User: The target is NADH:ubiquinone oxidoreductase complex I intermediate-associated protein 30 from Nonlabens, possibly a single domain: METTIVLFDFNSDTELDNWKPINDTVMGGVSSSSFTINDEGHACFSGEVSLENNGGFASVRYECPDQKLGDATKAVLRVKGDGNEYQLRFKENSSDGHSYIIPFSTTGEWETVELELDEMTASFRGSQLNMDNFHHMFIDELSLFIGNKEASFKLLIDKIHVE

The starting 91-residue minibinder is: QTFEEALKEGSKEQEKALDDIFDALEYMPPSKESQAQIKEEIKFYKEYKEAKDIKDKLEHLRAIYNSMDDEDKKIFKKKLEKAGLGFLAEN

Where do they meet?

Expert: The binder covers target strands bearing Phe57, Arg61, Arg89 and Phe145, flanked by helical Met27 and loops around Ser95 and Arg125. All structures and binding changes here are computed, with no measurement to confirm them.

User: Round one mutates binder Tyr27 to Leu and Ile38 to Val. What happens?

Expert: Tyr27, in helix 2, lies against target Ile22, Phe57, Arg89 and Phe145; Ile38, in helix 3, meets target Phe124 and Leu129. The pair is predicted to be tolerated, without gain, and is not kept. Leucine still reaches both phenylalanines and valine keeps its partners, probably preserving enough hydrophobic contact.

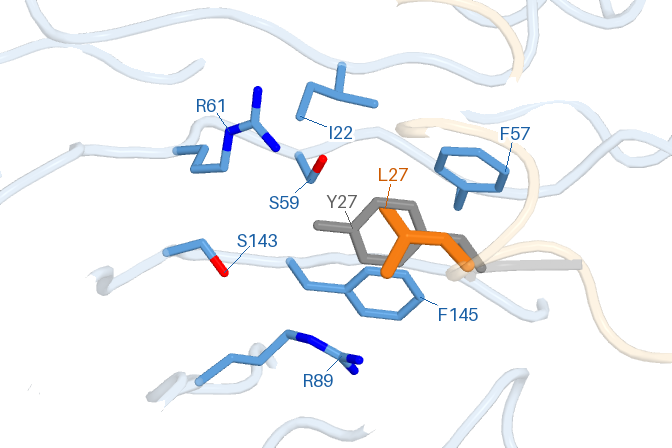
Tyr27 to Leu near target Phe57 and Phe145, with the old side chain gray, the new one orange and target residues blue. The close-ups each come from a single predicted structure, whose polar contacts are dashed; only those that persist from model to model count as bonds in the text.

User: What about Tyr27 to Thr with Ile42 to Glu?

Expert: Tyr27 covers that aromatic patch, while Ile42 rests on target Phe124 and Leu129. The calculation disfavors the pair. No reliable pose emerges, perhaps because both hydrophobic patches receive more polar partners.

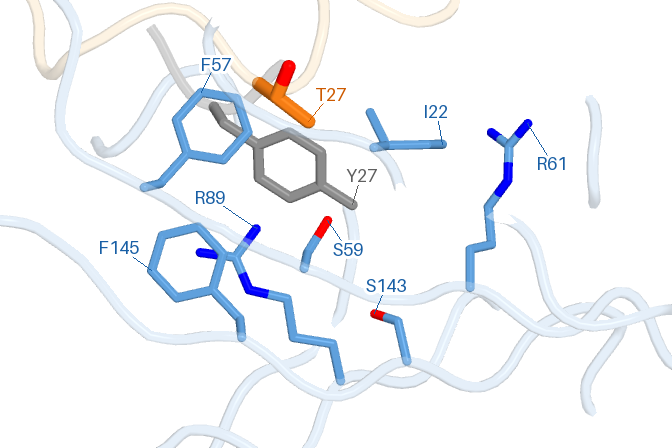
Tyr27 to Thr, with target Ile22, Phe57 and Phe145.

User: And Glu26 to Asp with Tyr27 to Arg?

Expert: Tyrosine's neighbor Glu26 forms salt bridges with target Arg61 and Lys91. This variant is predicted to bind more weakly. Asp26 pairs with target Arg89 instead. Arg27 hydrogen-bonds to target Ser59 and Ser143 but also approaches Arg89, so repulsion may contribute.

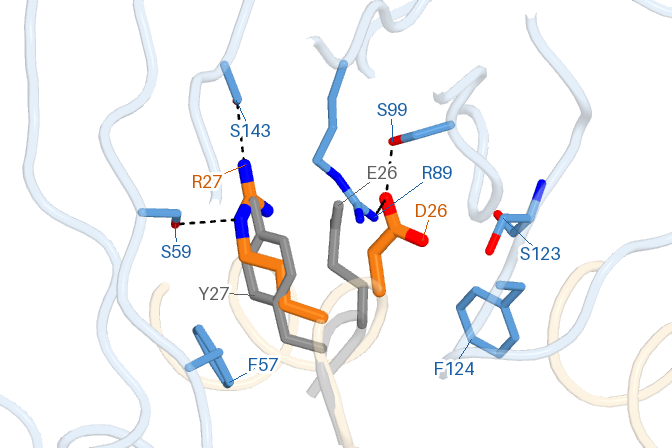
Tyr27 to Arg and Glu26 to Asp, with target Phe57, Arg89 and Ser99.

User: Asp20 to Ala with Glu41 to Lys?

Expert: Asp20 touches target Val26; Glu41 contacts target Phe124 and pairs with Arg125. Predicted affinity is essentially unchanged, so the starting sequence remains the working design. Ala20 loses contact and Lys41 faces a like charge, but the pose shifts, and new binder contacts with Arg125 may compensate.

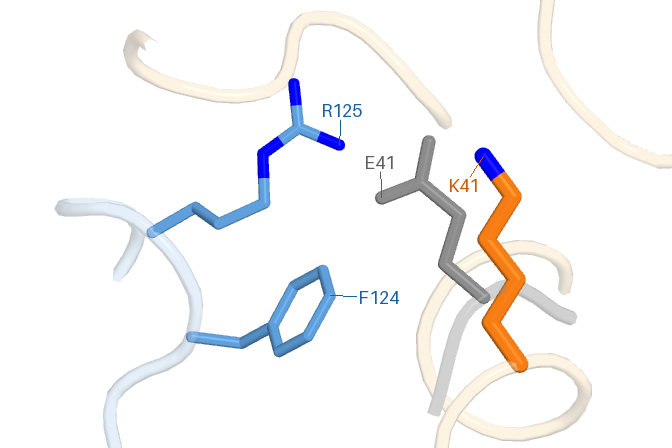
Glu41 to Lys, with target Phe124 and Arg125.

User: Lys82 to Arg alone?

Expert: Lys82, in helix 5, grazes target Gly28 and Asn53. The mutation is predicted to be tolerated but brings no advantage and is dropped. Arginine hydrogen-bonds to the Asn53 backbone, a peripheral contact that apparently adds little.

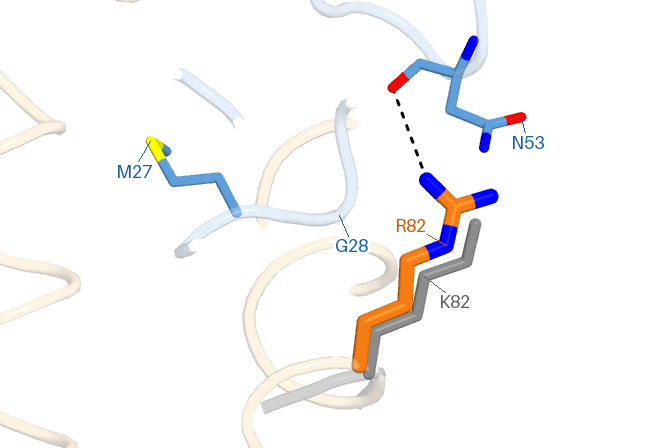
Lys82 to Arg, with target Met27, Gly28 and Asn53.

User: How do Glu41 to Leu and Glu50 to Ile fare?

Expert: Glu41 has its salt bridge to target Arg125, and Glu50 touches target Ser95. Together the mutations are expected to reduce affinity. Leu41 retains only target Phe124, and Ile50 loses contact. The missing bridge is an incomplete explanation, since the Lys41 variant lacks it too.

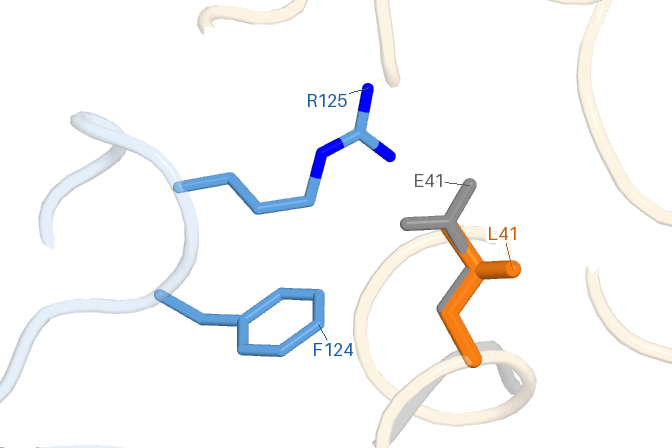
Glu41 to Leu, with target Phe124 and Arg125.

User: Pro30 to Ser?

Expert: Pro30, in the loop after helix 2, leans on target Arg125. Serine is predicted to be advantageous and enters the working design. It keeps that contact and adds a backbone-to-backbone hydrogen bond with Arg125, to which binder Pro29 now also bonds. Unlike proline, serine has a backbone NH and more freedom, which plausibly helps the loops fit.

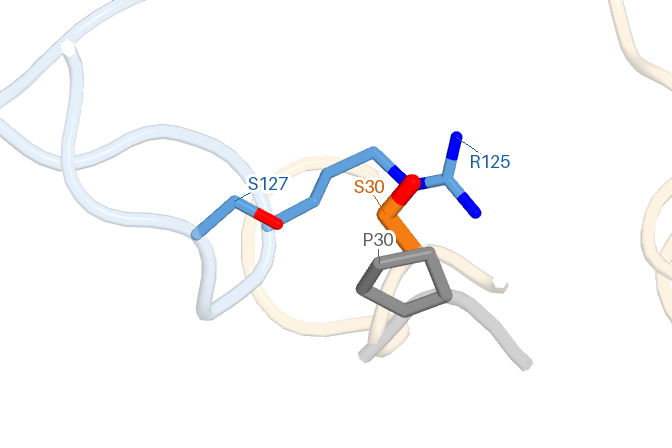
Pro30 to Ser, with target Arg125 and Ser127.

User: Asp23 to Trp with Pro29 to Thr?

Expert: Asp23 bridges target Lys20 and Arg61, and Pro29 has that backbone bond. The combination is predicted to be damaging. Trp23 merely rests on Arg61, and Thr29 hardly reaches target Arg125. Losing charge pairing is one likely cost, and binder Tyr27 also loses some packing.

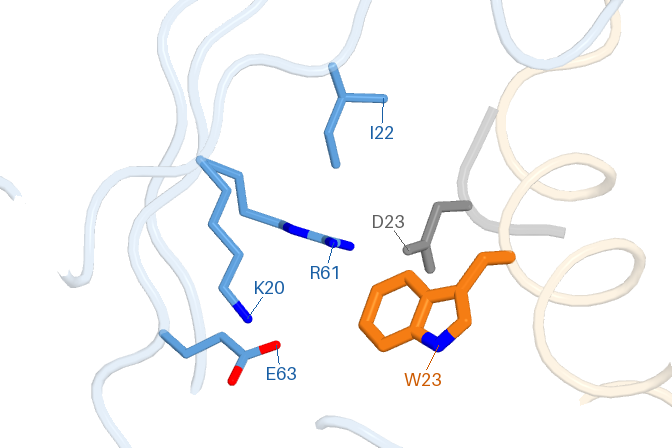
Asp23 to Trp, with target Lys20, Ile22 and Arg61.

User: Ala24 to Asp with Ala83 to Met?

Expert: Ala24 touches target Met27; Ala83 has no steady partner. Weaker binding is predicted. Asp24 meets target Val26 instead, while Met83 still finds nothing. A carboxylate may suit this nonpolar surface poorly, though neither mutation is isolated.

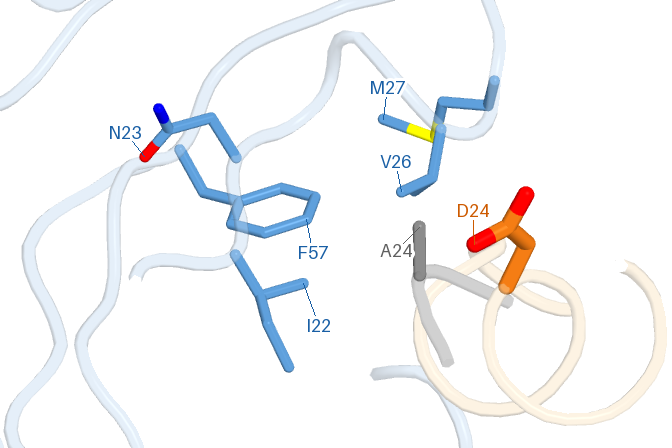
Ala24 to Asp, with target Val26, Met27 and Phe57.

User: Tyr27 to Ala with Lys46 to Trp?

Expert: Tyr27 spans the aromatic patch, and Lys46 hydrogen-bonds to target Ser95. These mutations are disfavored by the calculation. Ala27 reaches only target Phe57, probably leaving the patch underfilled, while Trp46 touches Ser95 without the bond.

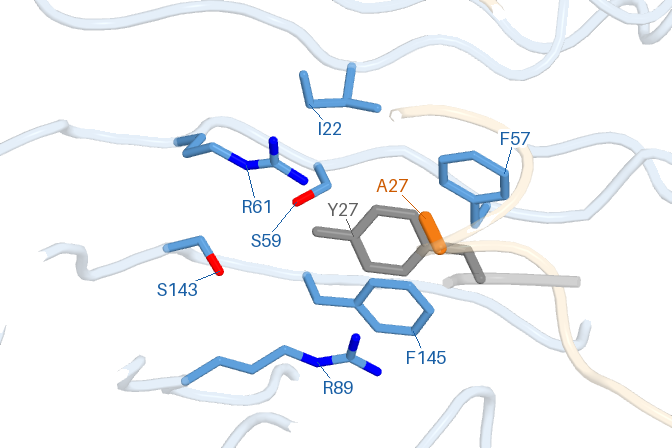
Tyr27 to Ala, with target Phe57, Arg89 and Phe145.

User: Ile21 to Val with Gln35 to Lys?

Expert: Ile21 now only brushes target Val26 and Met27; Gln35 bonds to the backbone of target Gln128 and Asn130. The pair is expected to enhance affinity, and both are carried forward. Val21 packs against Met27, Lys35 largely lets go, and binder Tyr27 gains contact with target Ser59 and a hydrogen bond to Arg61. Better seating of helix 2 may outweigh the lost bonds, but neither mutation can be credited alone.

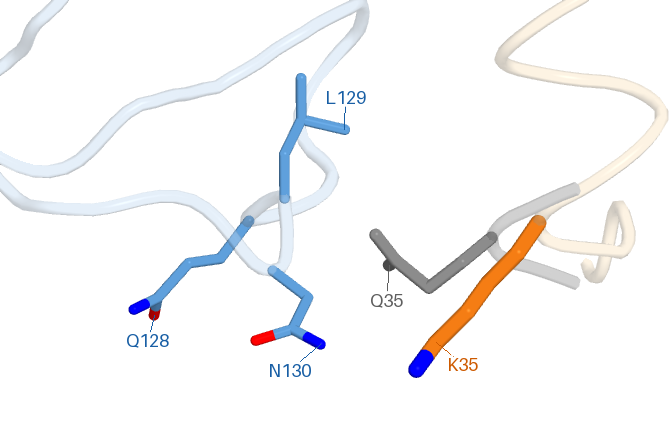
Gln35 to Lys, with target Gln128, Leu129 and Asn130.

User: His60 to Glu?

Expert: His60, in helix 4, makes no lasting target contact. The mutation is predicted to be damaging. Glutamate makes none either, although binder Tyr27 loses its bond to target Arg61. Any effect appears indirect, and the contacts leave its cause unclear.

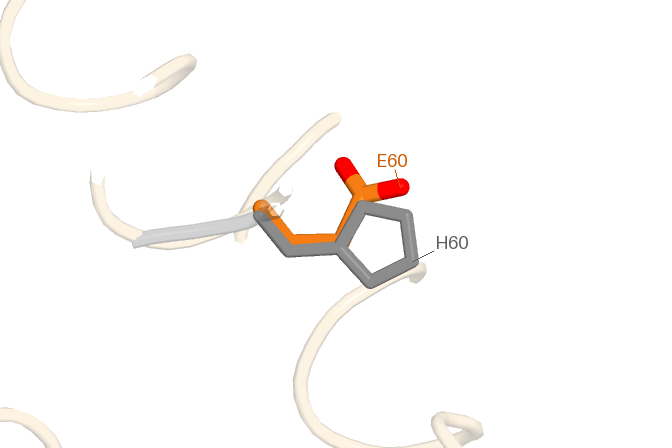
His60 to Glu, with no target residue close enough to draw.

User: Phe22 to Ile with Glu59 to Lys?

Expert: Neither binder residue, in helices 2 and 4 respectively, steadily touches the target. The calculation favors the pair, and both join the working design. The replacements also lack contacts, but binder Leu25 gains target Phe124, Tyr45 gains Ser95, and Lys82 gains Met27. The helices may settle differently, though that is inference.

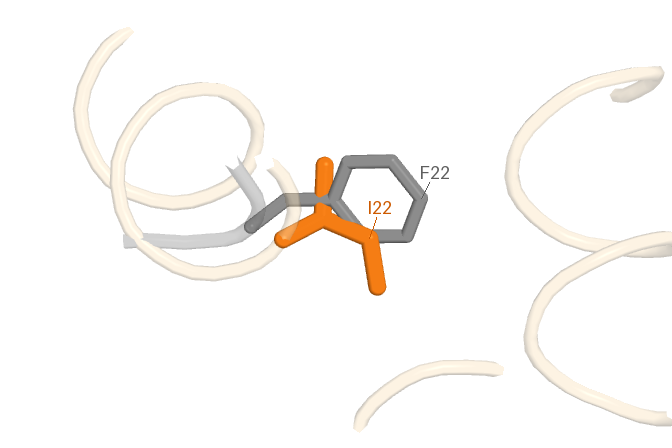
Phe22 to Ile, with no target residue within drawing range.

User: Lys49 to Asn with Lys79 to Val?

Expert: Lys49 lies against target Ser95; Lys79 packs on target Met27 and bonds to the Asn54 backbone. This design is predicted to bind much more weakly. Asn49 adds a backbone contact with Ser95, while Val79 keeps Met27 but cannot make the hydrogen bond. Binder Val21 and Asp23 lose contacts too, suggesting that helix 2 is disturbed.

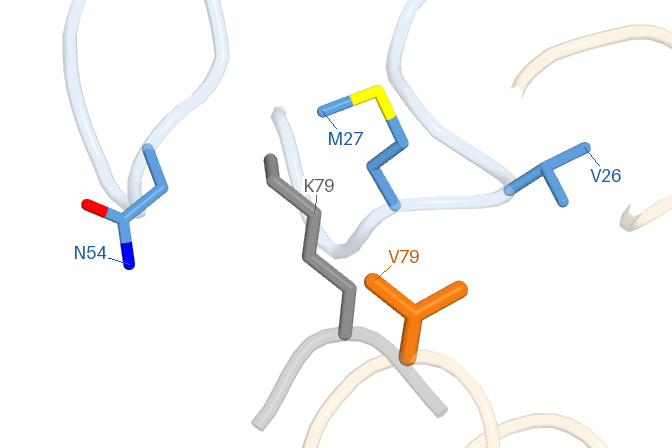
Lys79 to Val, with target Val26, Met27 and Asn54.

User: Leu25 to Val with Lys49 to Ile?

Expert: Leu25 rests on target Phe124, and Lys49 on target Ser95. The pair is expected to reduce affinity sharply. Ile49 keeps its partner, but the shorter Val25 scarcely reaches Phe124, and other helix 2 contacts disappear. Lost reach could matter, as could replacing lysine beside a polar loop.

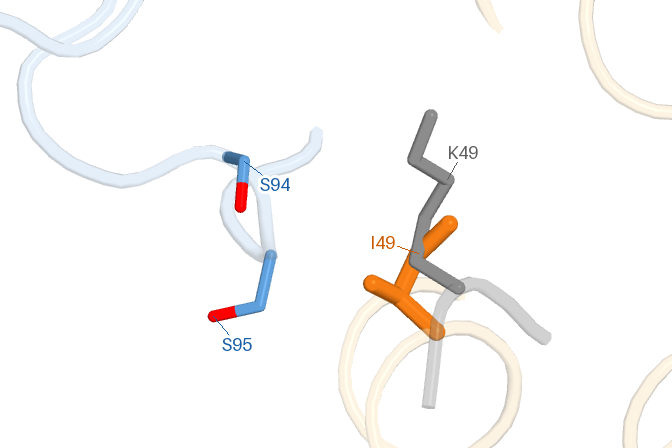
Lys49 to Ile, with target Ser94 and Ser95.

User: Ile38 to Glu with Lys79 to Val?

Expert: Ile38 contacts target Phe124, while Lys79 links target Met27 and Asn54. The calculation strongly disfavors this combination. Glu38 leaves Phe124, and Val79 again lacks the Asn54 bond. Two large predicted losses cast suspicion on Val79, but a charge beside the hydrophobic patch may also hurt.

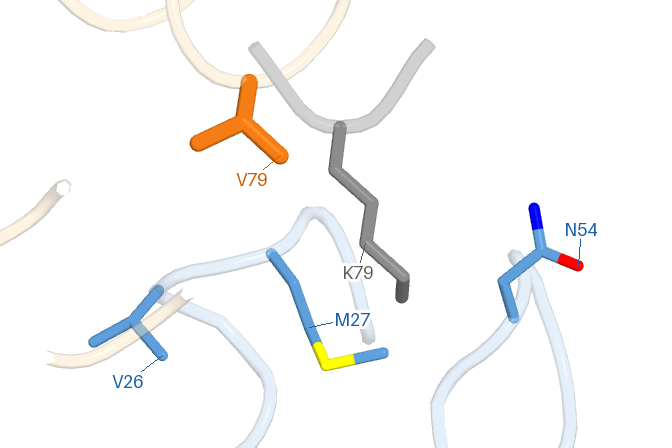
Lys79 to Val, beside target Met27 and Asn54.

User: Tyr27 to Val with Lys46 to Gly?

Expert: Tyr27 now combines broad packing with its bond to target Arg61; Lys46 only skims target Ser95. The mutations are predicted to be severely damaging. Val27 retains just target Phe57 and Phe145, and Gly46 remains marginal. Leu27 keeps the same partners in a tolerated variant, so valine's smaller size, or glycine loosening helix 3, may explain the difference.

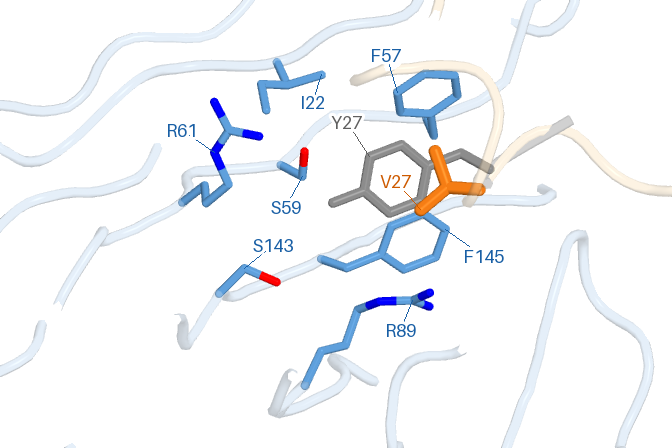
Tyr27 to Val, with target Phe57, Arg61 and Phe145.

User: Which design comes out best?

Expert: The one carrying Ile21 to Val, Phe22 to Ile, Pro30 to Ser, Gln35 to Lys and Glu59 to Lys. It has a confidently modelled interface and is predicted to bind far more tightly than the start: QTFEEALKEGSKEQEKALDDVIDALEYMPSSKESKAQIKEEIKFYKEYKEAKDIKDKLKHLRAIYNSMDDEDKKIFKKKLEKAGLGFLAEN

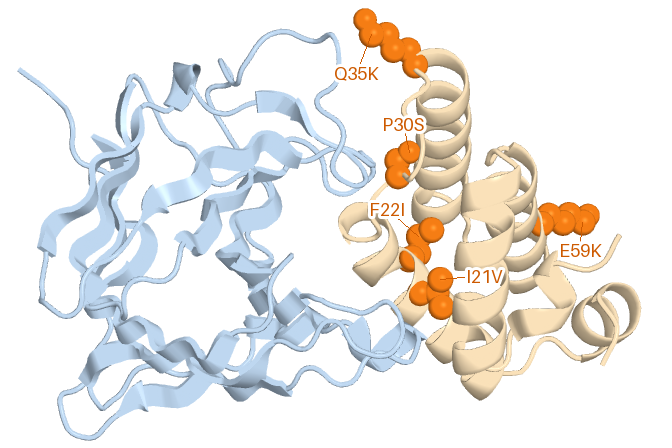
The final complex, with the target pale blue, the binder pale orange and side chains differing from the start as orange spheres.

User: What does this target want from a binder?

Expert: The predictions favor a large hydrophobic side chain at binder position 27 over target Phe57 and Phe145: tyrosine also bonds to Arg61, while leucine appears tolerable. Beside it, acidic Asp23 and Glu26 complement target Lys20, Arg61, Arg89 and Lys91. Nonpolar binder residues at 25, 38 and 42 cover target Phe124, while Val21 and Phe76 meet Met27. Binder Ser30 supplies backbone bonding to target Arg125, the clearest isolated gain, and the favored designs retain Lys49 by target Ser95 and Lys79 by Asn54.

They argue against small or charged residues at binder position 27, carboxylates at 24, 38 or 42, and replacing Asp23, Lys49 or Lys79, although that evidence comes from paired mutations. Positions away from the interface matter too: proline at 30 is not the only handicap the calculation suggests, since glutamate at binder position 60 is disfavored without touching the target.